The starting design, an antibody Fv against mouse prolactin-inducible protein homolog, had no reliable placement on its target. All structures and outcomes here were computed, and none was tested experimentally.

Target: QDDENVRKPLLIEIDVPSTAQENQEITVQVTVETQYRECMVIKAYLVSNEPMEGAFNYVQTRCLCNDHPIRFFWDIIITRTVTFATVIDIVREKNICPNDMAVVPITANRYYTYNTVRMN

Starting design: VH: QVQLVQSGAEVKKPGSSVKVSCKASGYSIIFHETHWVRQAPGQGLEWMGEILTILKTIDYNQRFKGRVTITADESTSTAYMELSSLRSEDTAVYYCARGPGDDRNYPEIWGQGTLVTVSS VL: DIVMTQTPLSLSVTPGQPASISCRSSQSLLNGDGDNLLHWYLQKPGQSPQLLIYEASNRDSGVPDRFSGSGSGTDFTLKISRVEAEDVGVYYCMQSLLVPFTFGQGTKLEIK

Backbone model:
Amino acid sequence: QDDENVRKPLLIEIDVPSTAQENQEITVQVTVETQYRECMVIKAYLVSNEPMEGAFNYVQTRCLCNDHPIRFFWDIIITRTVTFATVIDIVREKNICPNDMAVVPITANRYYTYNTVRMN
Amino acid sequence: QVQLVQSGAEVKKPGSSVKVSCKASGYSIIFHETHWVRQAPGQGLEWMGEILTILKTIDYNQRFKGRVTITADESTSTAYMELSSLRSEDTAVYYCARGPGDDRNYPEIWGQGTLVTVSS
Amino acid sequence: DIVMTQTPLSLSVTPGQPASISCRSSQSLLNGDGDNLLHWYLQKPGQSPQLLIYEASNRDSGVPDRFSGSGSGTDFTLKISRVEAEDVGVYYCMQSLLVPFTFGQGTKLEIK
């Protein structure tokens, strides 16, 4: 019997500084853990309405299984106060999980939150 | 002050389309979901869909599939809902509402409503 | 779709007396974080809906403390400890666990 009550099969923790100096490189860290026994292919990325320097646009695709959480890192250079969305998608993608053994939940396939880094 | 101001009442003929606008002030529409909800006379509330503007993602209630188009214009801070192939059953007050800006998404702040009357 | 069922559909209350409204969902509204994605709204006559309670039990800013929400899973209750004239309107529960988001049928509260 599936647990149909879970809106989001993932537990997500986001660590981001709230402030930075001009031209400071900061790290956005996201830790993702599954509540499912099955593996999932997850795609992690940041989205902003302002151009940002550094590896901001780096899309990371990983196989998430229940044996340990996955951490994602983006290093970005702060040249202005910025607000961005951190997004985790559960996707159907081949050649990421071993033997393509991964599931996609019927719903709750996208997680997102907003963060602001203020430039001092 | 956070506020959503909708376009004025409209009278339409069956088979035509209507486009309702929802102008946001006091916040950026790109960091908050915009929901559309309608209420036929003497009836309850019916969720039509939402747009997650920064993510360029739109969720529709399948009951309206093919007839509803939800868009947003960041430059004018305005969301739009267009309903096509109008029928008398589409006579309703159409509301826009802002979400809290995270993935526990729900309408929190509502526009004043726009009455759309489809002549029978 | 998750079906939301409210009882009663109509309620007539003497001012100063308590009122209680039930909302039952066709499936559990608990998400993976243990939050109940059930919200309560009031639509006063001639007005837009306004948020009262989010996530089952949290009052929205500016909502009087005579309003309280409780429940978990599939059964939820909105209570008004002392009904005032300004509380007249239609109360809706709503789930945000699964798209499409769905509302209960509404409970009309009137003053005797």

Numbering is sequential along each chain. Antibody residues are marked HC (heavy chain) or LC (light chain), and unmarked residues belong to the target.

## Mutant 1

HC Asp102→Glu lengthened a CDR-H3 side chain that had no assignable contacts. Computed binding went up sharply, and this became the baseline. HC Glu102 lay against Thr113 and Tyr114, hydrogen bonding to Thr113 and the Tyr114 backbone, while its own backbone bonded to Tyr112. The extra methylene probably brought the carboxylate within reach of this strand.

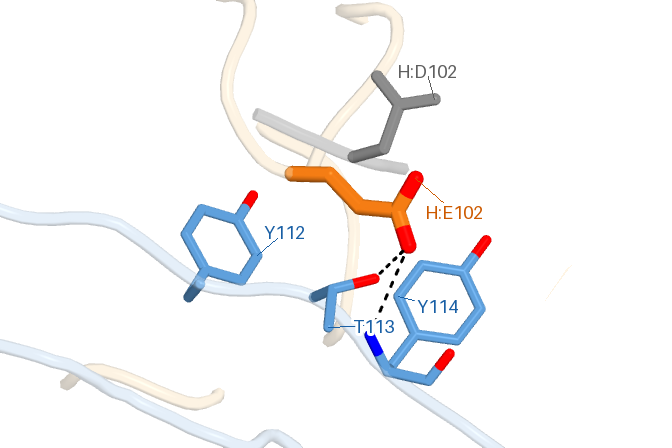
HC Asp102→Glu, with the old side chain gray, the new one orange, and target Tyr112, Thr113 and Tyr114 blue. The close-ups each come from a single predicted structure, whose polar contacts are dashed; the text goes by what most predictions agree on, which may be fewer bonds.

## Mutant 2

HC Ile54→Gln replaced a CDR-H2 contact with Val47 and Ser48, and HC Glu102→Arg reversed the charge beside Thr113. Computed binding held about level, so the baseline stayed. HC Arg102 kept only the backbone bond to Tyr112, while HC Gln54 touched Val47 and hydrogen bonded to Tyr114. Gains and losses may have cancelled.

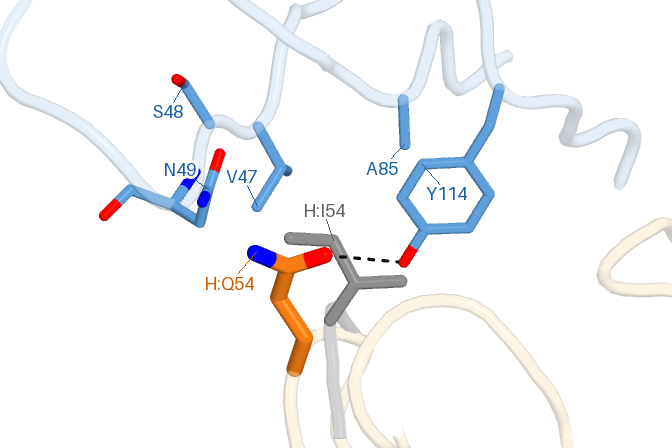
HC Ile54→Gln beside Val47, Ser48 and Tyr114.

## Mutant 3

HC Phe31→Tyr altered a ring resting on Thr83, Phe84, Ala85 and Tyr114. LC Asn31→Tyr and LC Gly34→Val enlarged residues that grazed Thr107 and Val6, respectively. Computed binding went down. Both LC residues gained contacts, but the antibody shifted and HC Tyr31 engaged only Thr83. The added bulk may have displaced the interface.

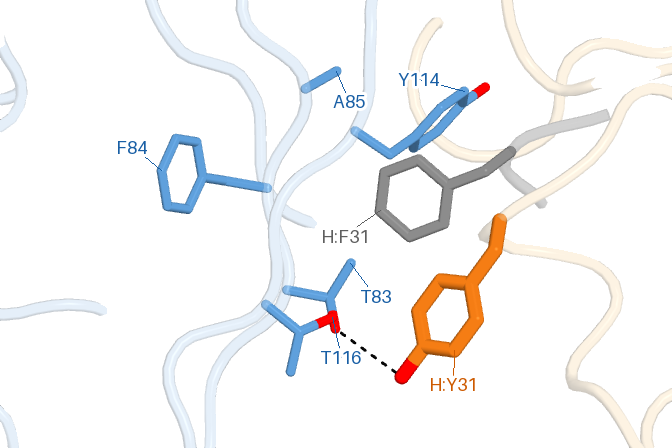
HC Phe31→Tyr beside Thr83, Phe84, Ala85 and Tyr114.

## Mutant 4

HC Gly101→Lys, at a position brushing Tyr112, accompanied LC Asp33→Glu. That aspartate had touched Pro9 and hydrogen bonded to Tyr111 and, through its backbone, Lys8. The pair sent computed binding down. HC Lys101 found no lasting partner, and LC Glu33 merely leaned on Lys8, so lost hydrogen bonds plausibly contributed.

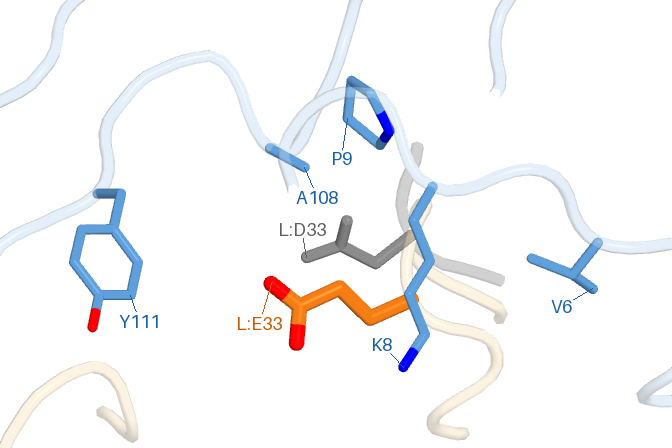
LC Asp33→Glu near Lys8, Pro9 and Tyr111.

## Mutant 5

LC Gly32→Asp added a side chain where glycine skimmed loop residues including Pro9 and Thr107, and LC Asp33→Glu again altered the contact with Lys8, Pro9 and Tyr111. Computed binding went down steeply. The antibody could no longer be placed reliably, leaving no contacts to explain why.

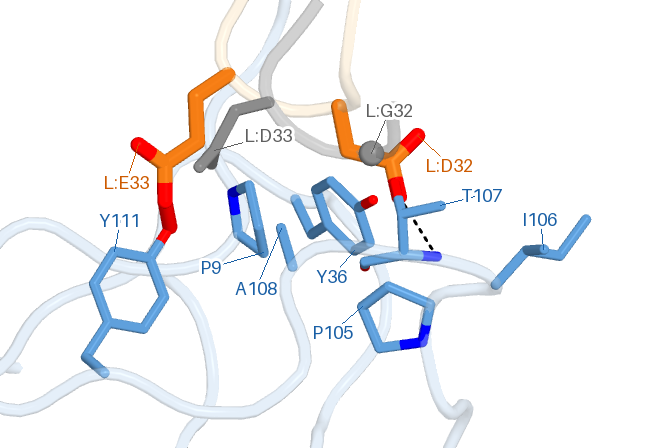
LC Gly32→Asp and LC Asp33→Glu near Pro9, Thr107 and Tyr111.

## Mutant 6

HC Asp103→Ser, at a faint contact with Tyr112, was paired with LC Gly32→Asp beside the target loops. Computed binding went up greatly, and both mutations entered the baseline. HC Ser103 bonded to the Tyr112 backbone through both its backbone and its hydroxyl. LC Asp32 settled against Pro105, bonding to Thr107 and the backbones of Ile106 and Thr107. Either network could explain the gain; mutant 5 suggested that LC Asp32 depended on its context.

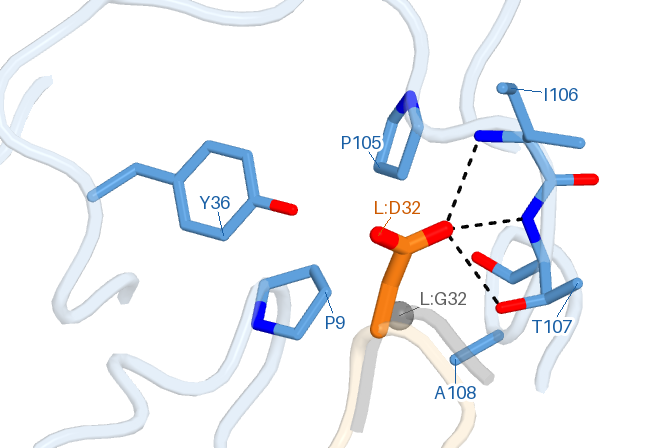
LC Gly32→Asp beside Pro105, Ile106 and Thr107.

## Mutant 7

HC Ile54→Met changed the contact with Val47 and Ser48, HC Leu55→Phe that with Arg110 and Tyr112, and LC Asp33→Val that with Lys8, Pro9 and Ala108. Computed binding went far down. All three replacements touched the target, but hydrogen bonds vanished between LC position 33 and Lys8, HC Glu33 and Tyr112, and HC Glu74 and Asn49. Nonpolar packing apparently could not compensate.

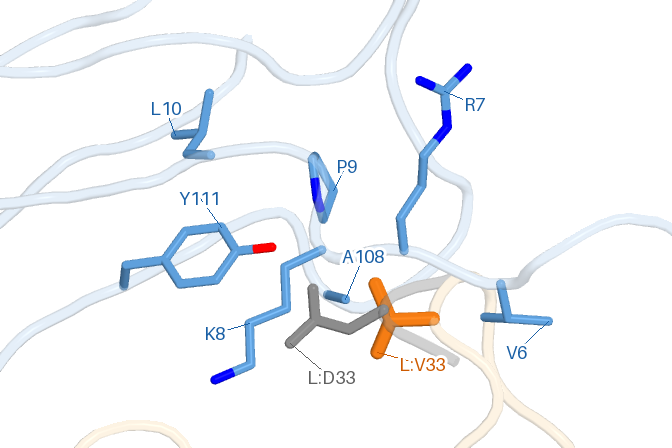
LC Asp33→Val near Arg7, Lys8, Pro9 and Ala108.

## Mutant 8

HC Phe31→Met removed the ring by Thr83 and Ala85, while HC Glu102→Tyr and LC Asp32→Thr removed the carboxylates bonded to Thr113 and Thr107. Together they drove computed binding down heavily. HC Met31 retained Thr83 and Tyr114, HC Tyr102 touched only Tyr114, and LC Thr32 only Pro9. Losing two hydrogen-bond networks was the likely cost.

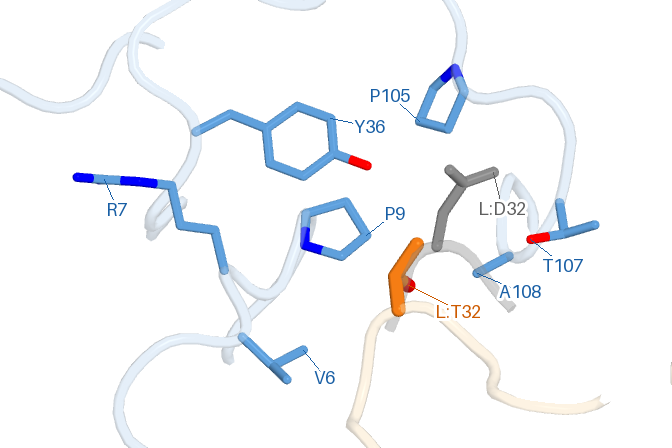
LC Asp32→Thr near Pro9, Pro105 and Thr107.

## Mutant 9

HC Ile30→Val trimmed a side chain touching Asn49, and LC Asp60→Ala changed one with no lasting target contact. Computed binding was essentially unchanged, and neither was kept. HC Val30 still reached Asn49 and LC Ala60 stayed unengaged, suggesting tolerant positions.

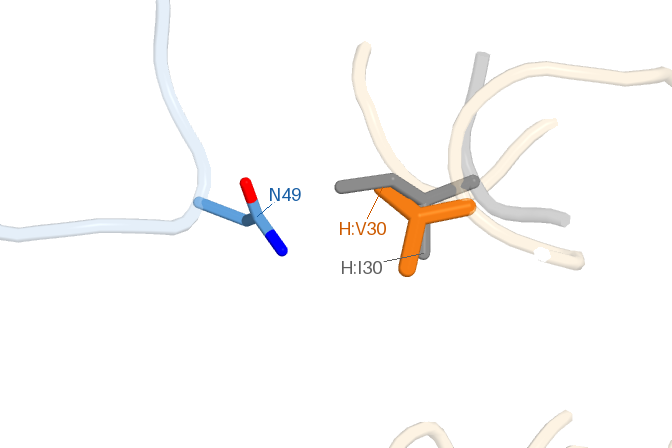
HC Ile30→Val beside Asn49.

## Mutant 10

LC Asp33→Glu, now alone, lengthened the residue that touched Pro9 and Ala108 and bonded through its backbone to Lys8. Computed binding went down. Those contacts survived, but LC Asp35 approached the like-charged Asp3, and HC Ser103 lost its backbone pairing with Tyr112. The longer side chain may have nudged the wider interface out of register.

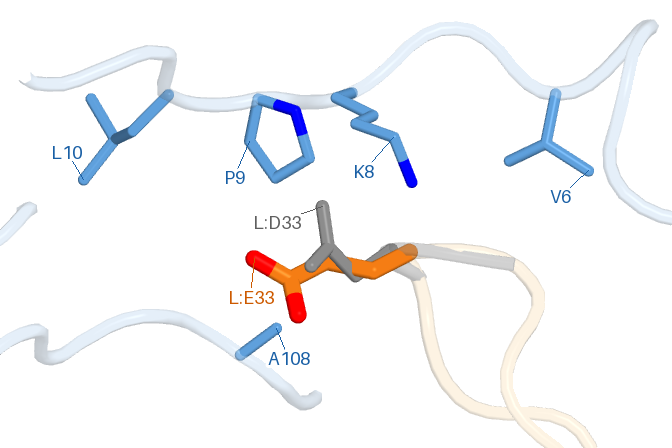
LC Asp33→Glu beside Lys8, Pro9 and Ala108.

## Mutant 11

LC Asn31→Tyr, LC Asp33→Trp and LC Gly34→Leu enlarged CDR-L1 residues that had, respectively, grazed Thr107 and Ala108, bonded to Lys8, and brushed Val6. Down went computed binding, by a wide margin. The antibody moved: LC Tyr31 met Arg7, Ala108 and Tyr111, LC Trp33 lay on Pro9 and Gln35 without the Lys8 bond, and LC Leu34 was unengaged. The loop probably lacked room for such bulk.

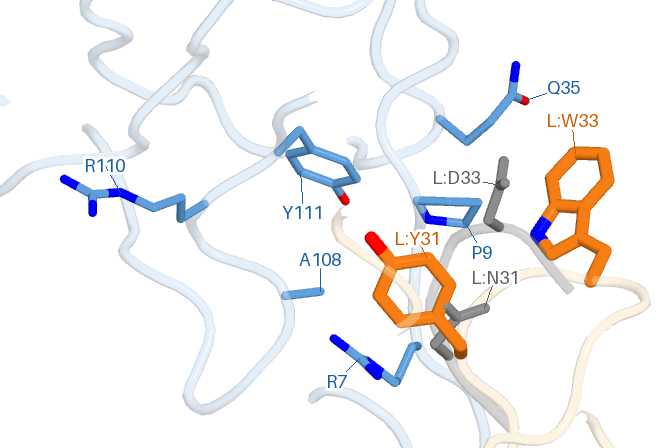
LC Asp33→Trp and LC Asn31→Tyr near Arg7, Pro9 and Gln35, with the old binder overlaid on the new pose.

## Mutant 12

HC Glu102→Tyr replaced the partner of Thr113 and Tyr114, and LC Gly34→Leu added bulk near Val6. Computed binding went down drastically, and no dependable pose remained. Both mutations had appeared in earlier losses, but neither had been isolated, so the cause stayed unresolved.

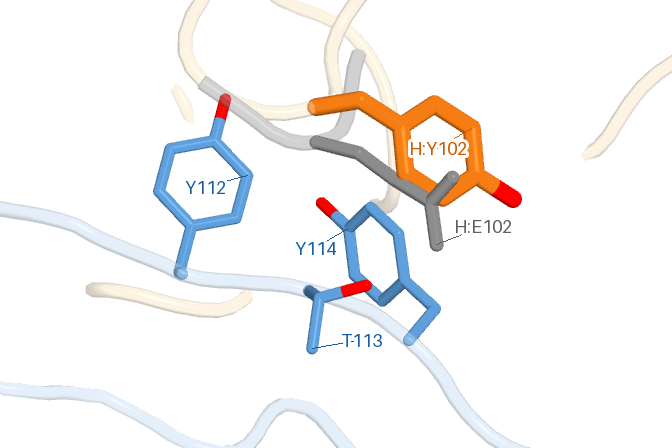
HC Glu102→Tyr beside Tyr112, Thr113 and Tyr114.

## Mutant 13

HC Ser28→Asn and HC Arg104→Lys changed residues without stable contacts, alongside HC Ile30→Val against Asn49. Computed binding edged up, and all three joined the baseline. HC Val30 still touched Asn49, HC Asn28 now grazed it, and HC Ile54 also reached it; HC Lys104 stayed unengaged. A closer fit around Asn49 may have helped.

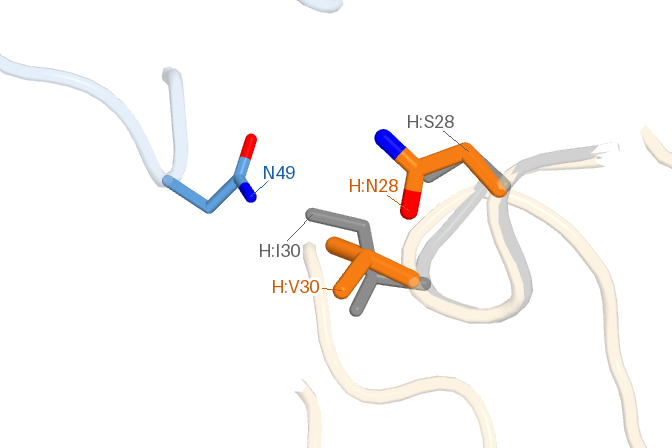
HC Ile30→Val and HC Ser28→Asn near Asn49.

## Mutant 14

HC Thr57→Glu, at a glancing contact with Arg110, came with HC Tyr106→Trp, at a position lacking a regular partner. Computed binding went up slightly, and both were carried forward. HC Glu57 formed a salt bridge with Arg110, while HC Trp106 gained no contact. The charge pair seemed the likelier cause, though it was never tested alone.

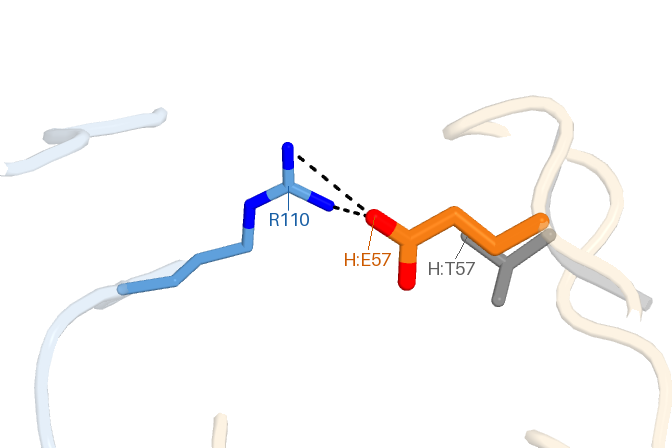
HC Thr57→Glu beside Arg110.

## Mutant 15

HC Glu33→Gln neutralized a hydrogen-bond partner of Tyr112, while HC Ile58→Leu and LC Asp60→Ala changed unengaged residues. With computed binding up a little, this became the baseline. HC Gln33 kept the bond, and the other two remained unengaged. HC Phe31 traded Phe84 and Ala85 for Asn49 and a backbone bond to Tyr114, which also gained HC Ile54 but lost its bond to HC His32. These exchanges gave no clear explanation.

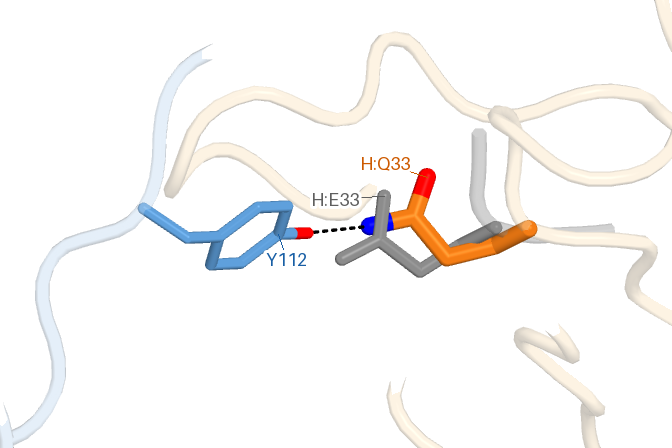
HC Glu33→Gln beside Tyr112.

## Mutant 16

HC Glu102→Ala and HC Ser103→Phe replaced side chains bonded to Thr113 and the backbones of Tyr114 and Tyr112. This brought computed binding down. Both new residues bonded to Tyr112 through their backbones, and HC Phe103 touched Tyr111, but that apparently did not replace the side-chain hydrogen bonds.

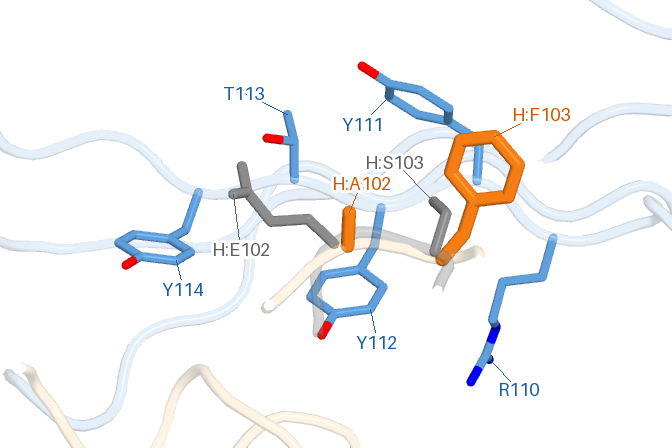
HC Ser103→Phe and HC Glu102→Ala along the strand from Arg110 to Tyr114.

## Final design and target preferences

Mutant 15 was the best overall, with a confidently predicted interface and computed binding far above the start.

Final design: VH: QVQLVQSGAEVKKPGSSVKVSCKASGYNIVFHQTHWVRQAPGQGLEWMGEILTILKELDYNQRFKGRVTITADESTSTAYMELSSLRSEDTAVYYCARGPGESKNWPEIWGQGTLVTVSS VL: DIVMTQTPLSLSVTPGQPASISCRSSQSLLNDDGDNLLHWYLQKPGQSPQLLIYEASNRASGVPDRFSGSGSGTDFTLKISRVEAEDVGVYYCMQSLLVPFTFGQGTKLEIK

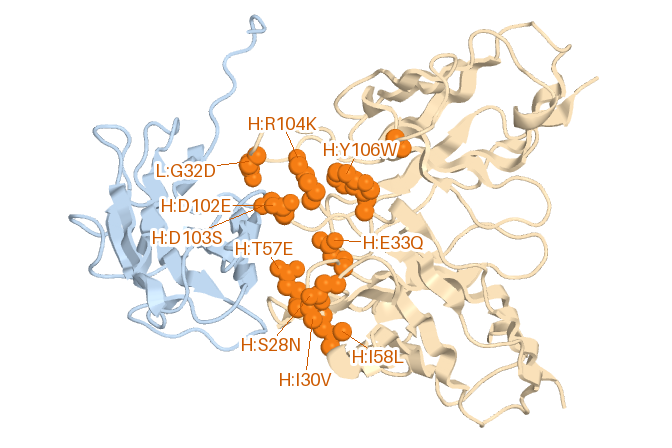
The final complex, with the target pale blue, the binder pale orange, and side chains differing from the start as orange spheres.

The predictions favored polar side chains matched to the strand from Arg110 to Tyr114. HC Glu102, the only mutation to give a gain alone, bonded to Thr113 and Tyr114. Small HC Ser103 paired with Tyr112, HC Gln33 also bonded to it, and acidic HC Glu57 met Arg110. Hydrophobic HC Phe31, HC Leu52, HC Ile54 and HC Leu55 covered the two tyrosines and their surroundings, while HC Val30 and HC Glu74 engaged Asn49.

At the target loops, the predictions favored two short acids: LC Asp32 against Pro105 to Thr107, and LC Asp33 beside Lys8. They disfavored lengthening LC Asp33, even to glutamate. They also disfavored combinations that crowded CDR-L1 or put tyrosine or nonpolar residues in place of the hydrogen-bonding side chains of CDR-H3.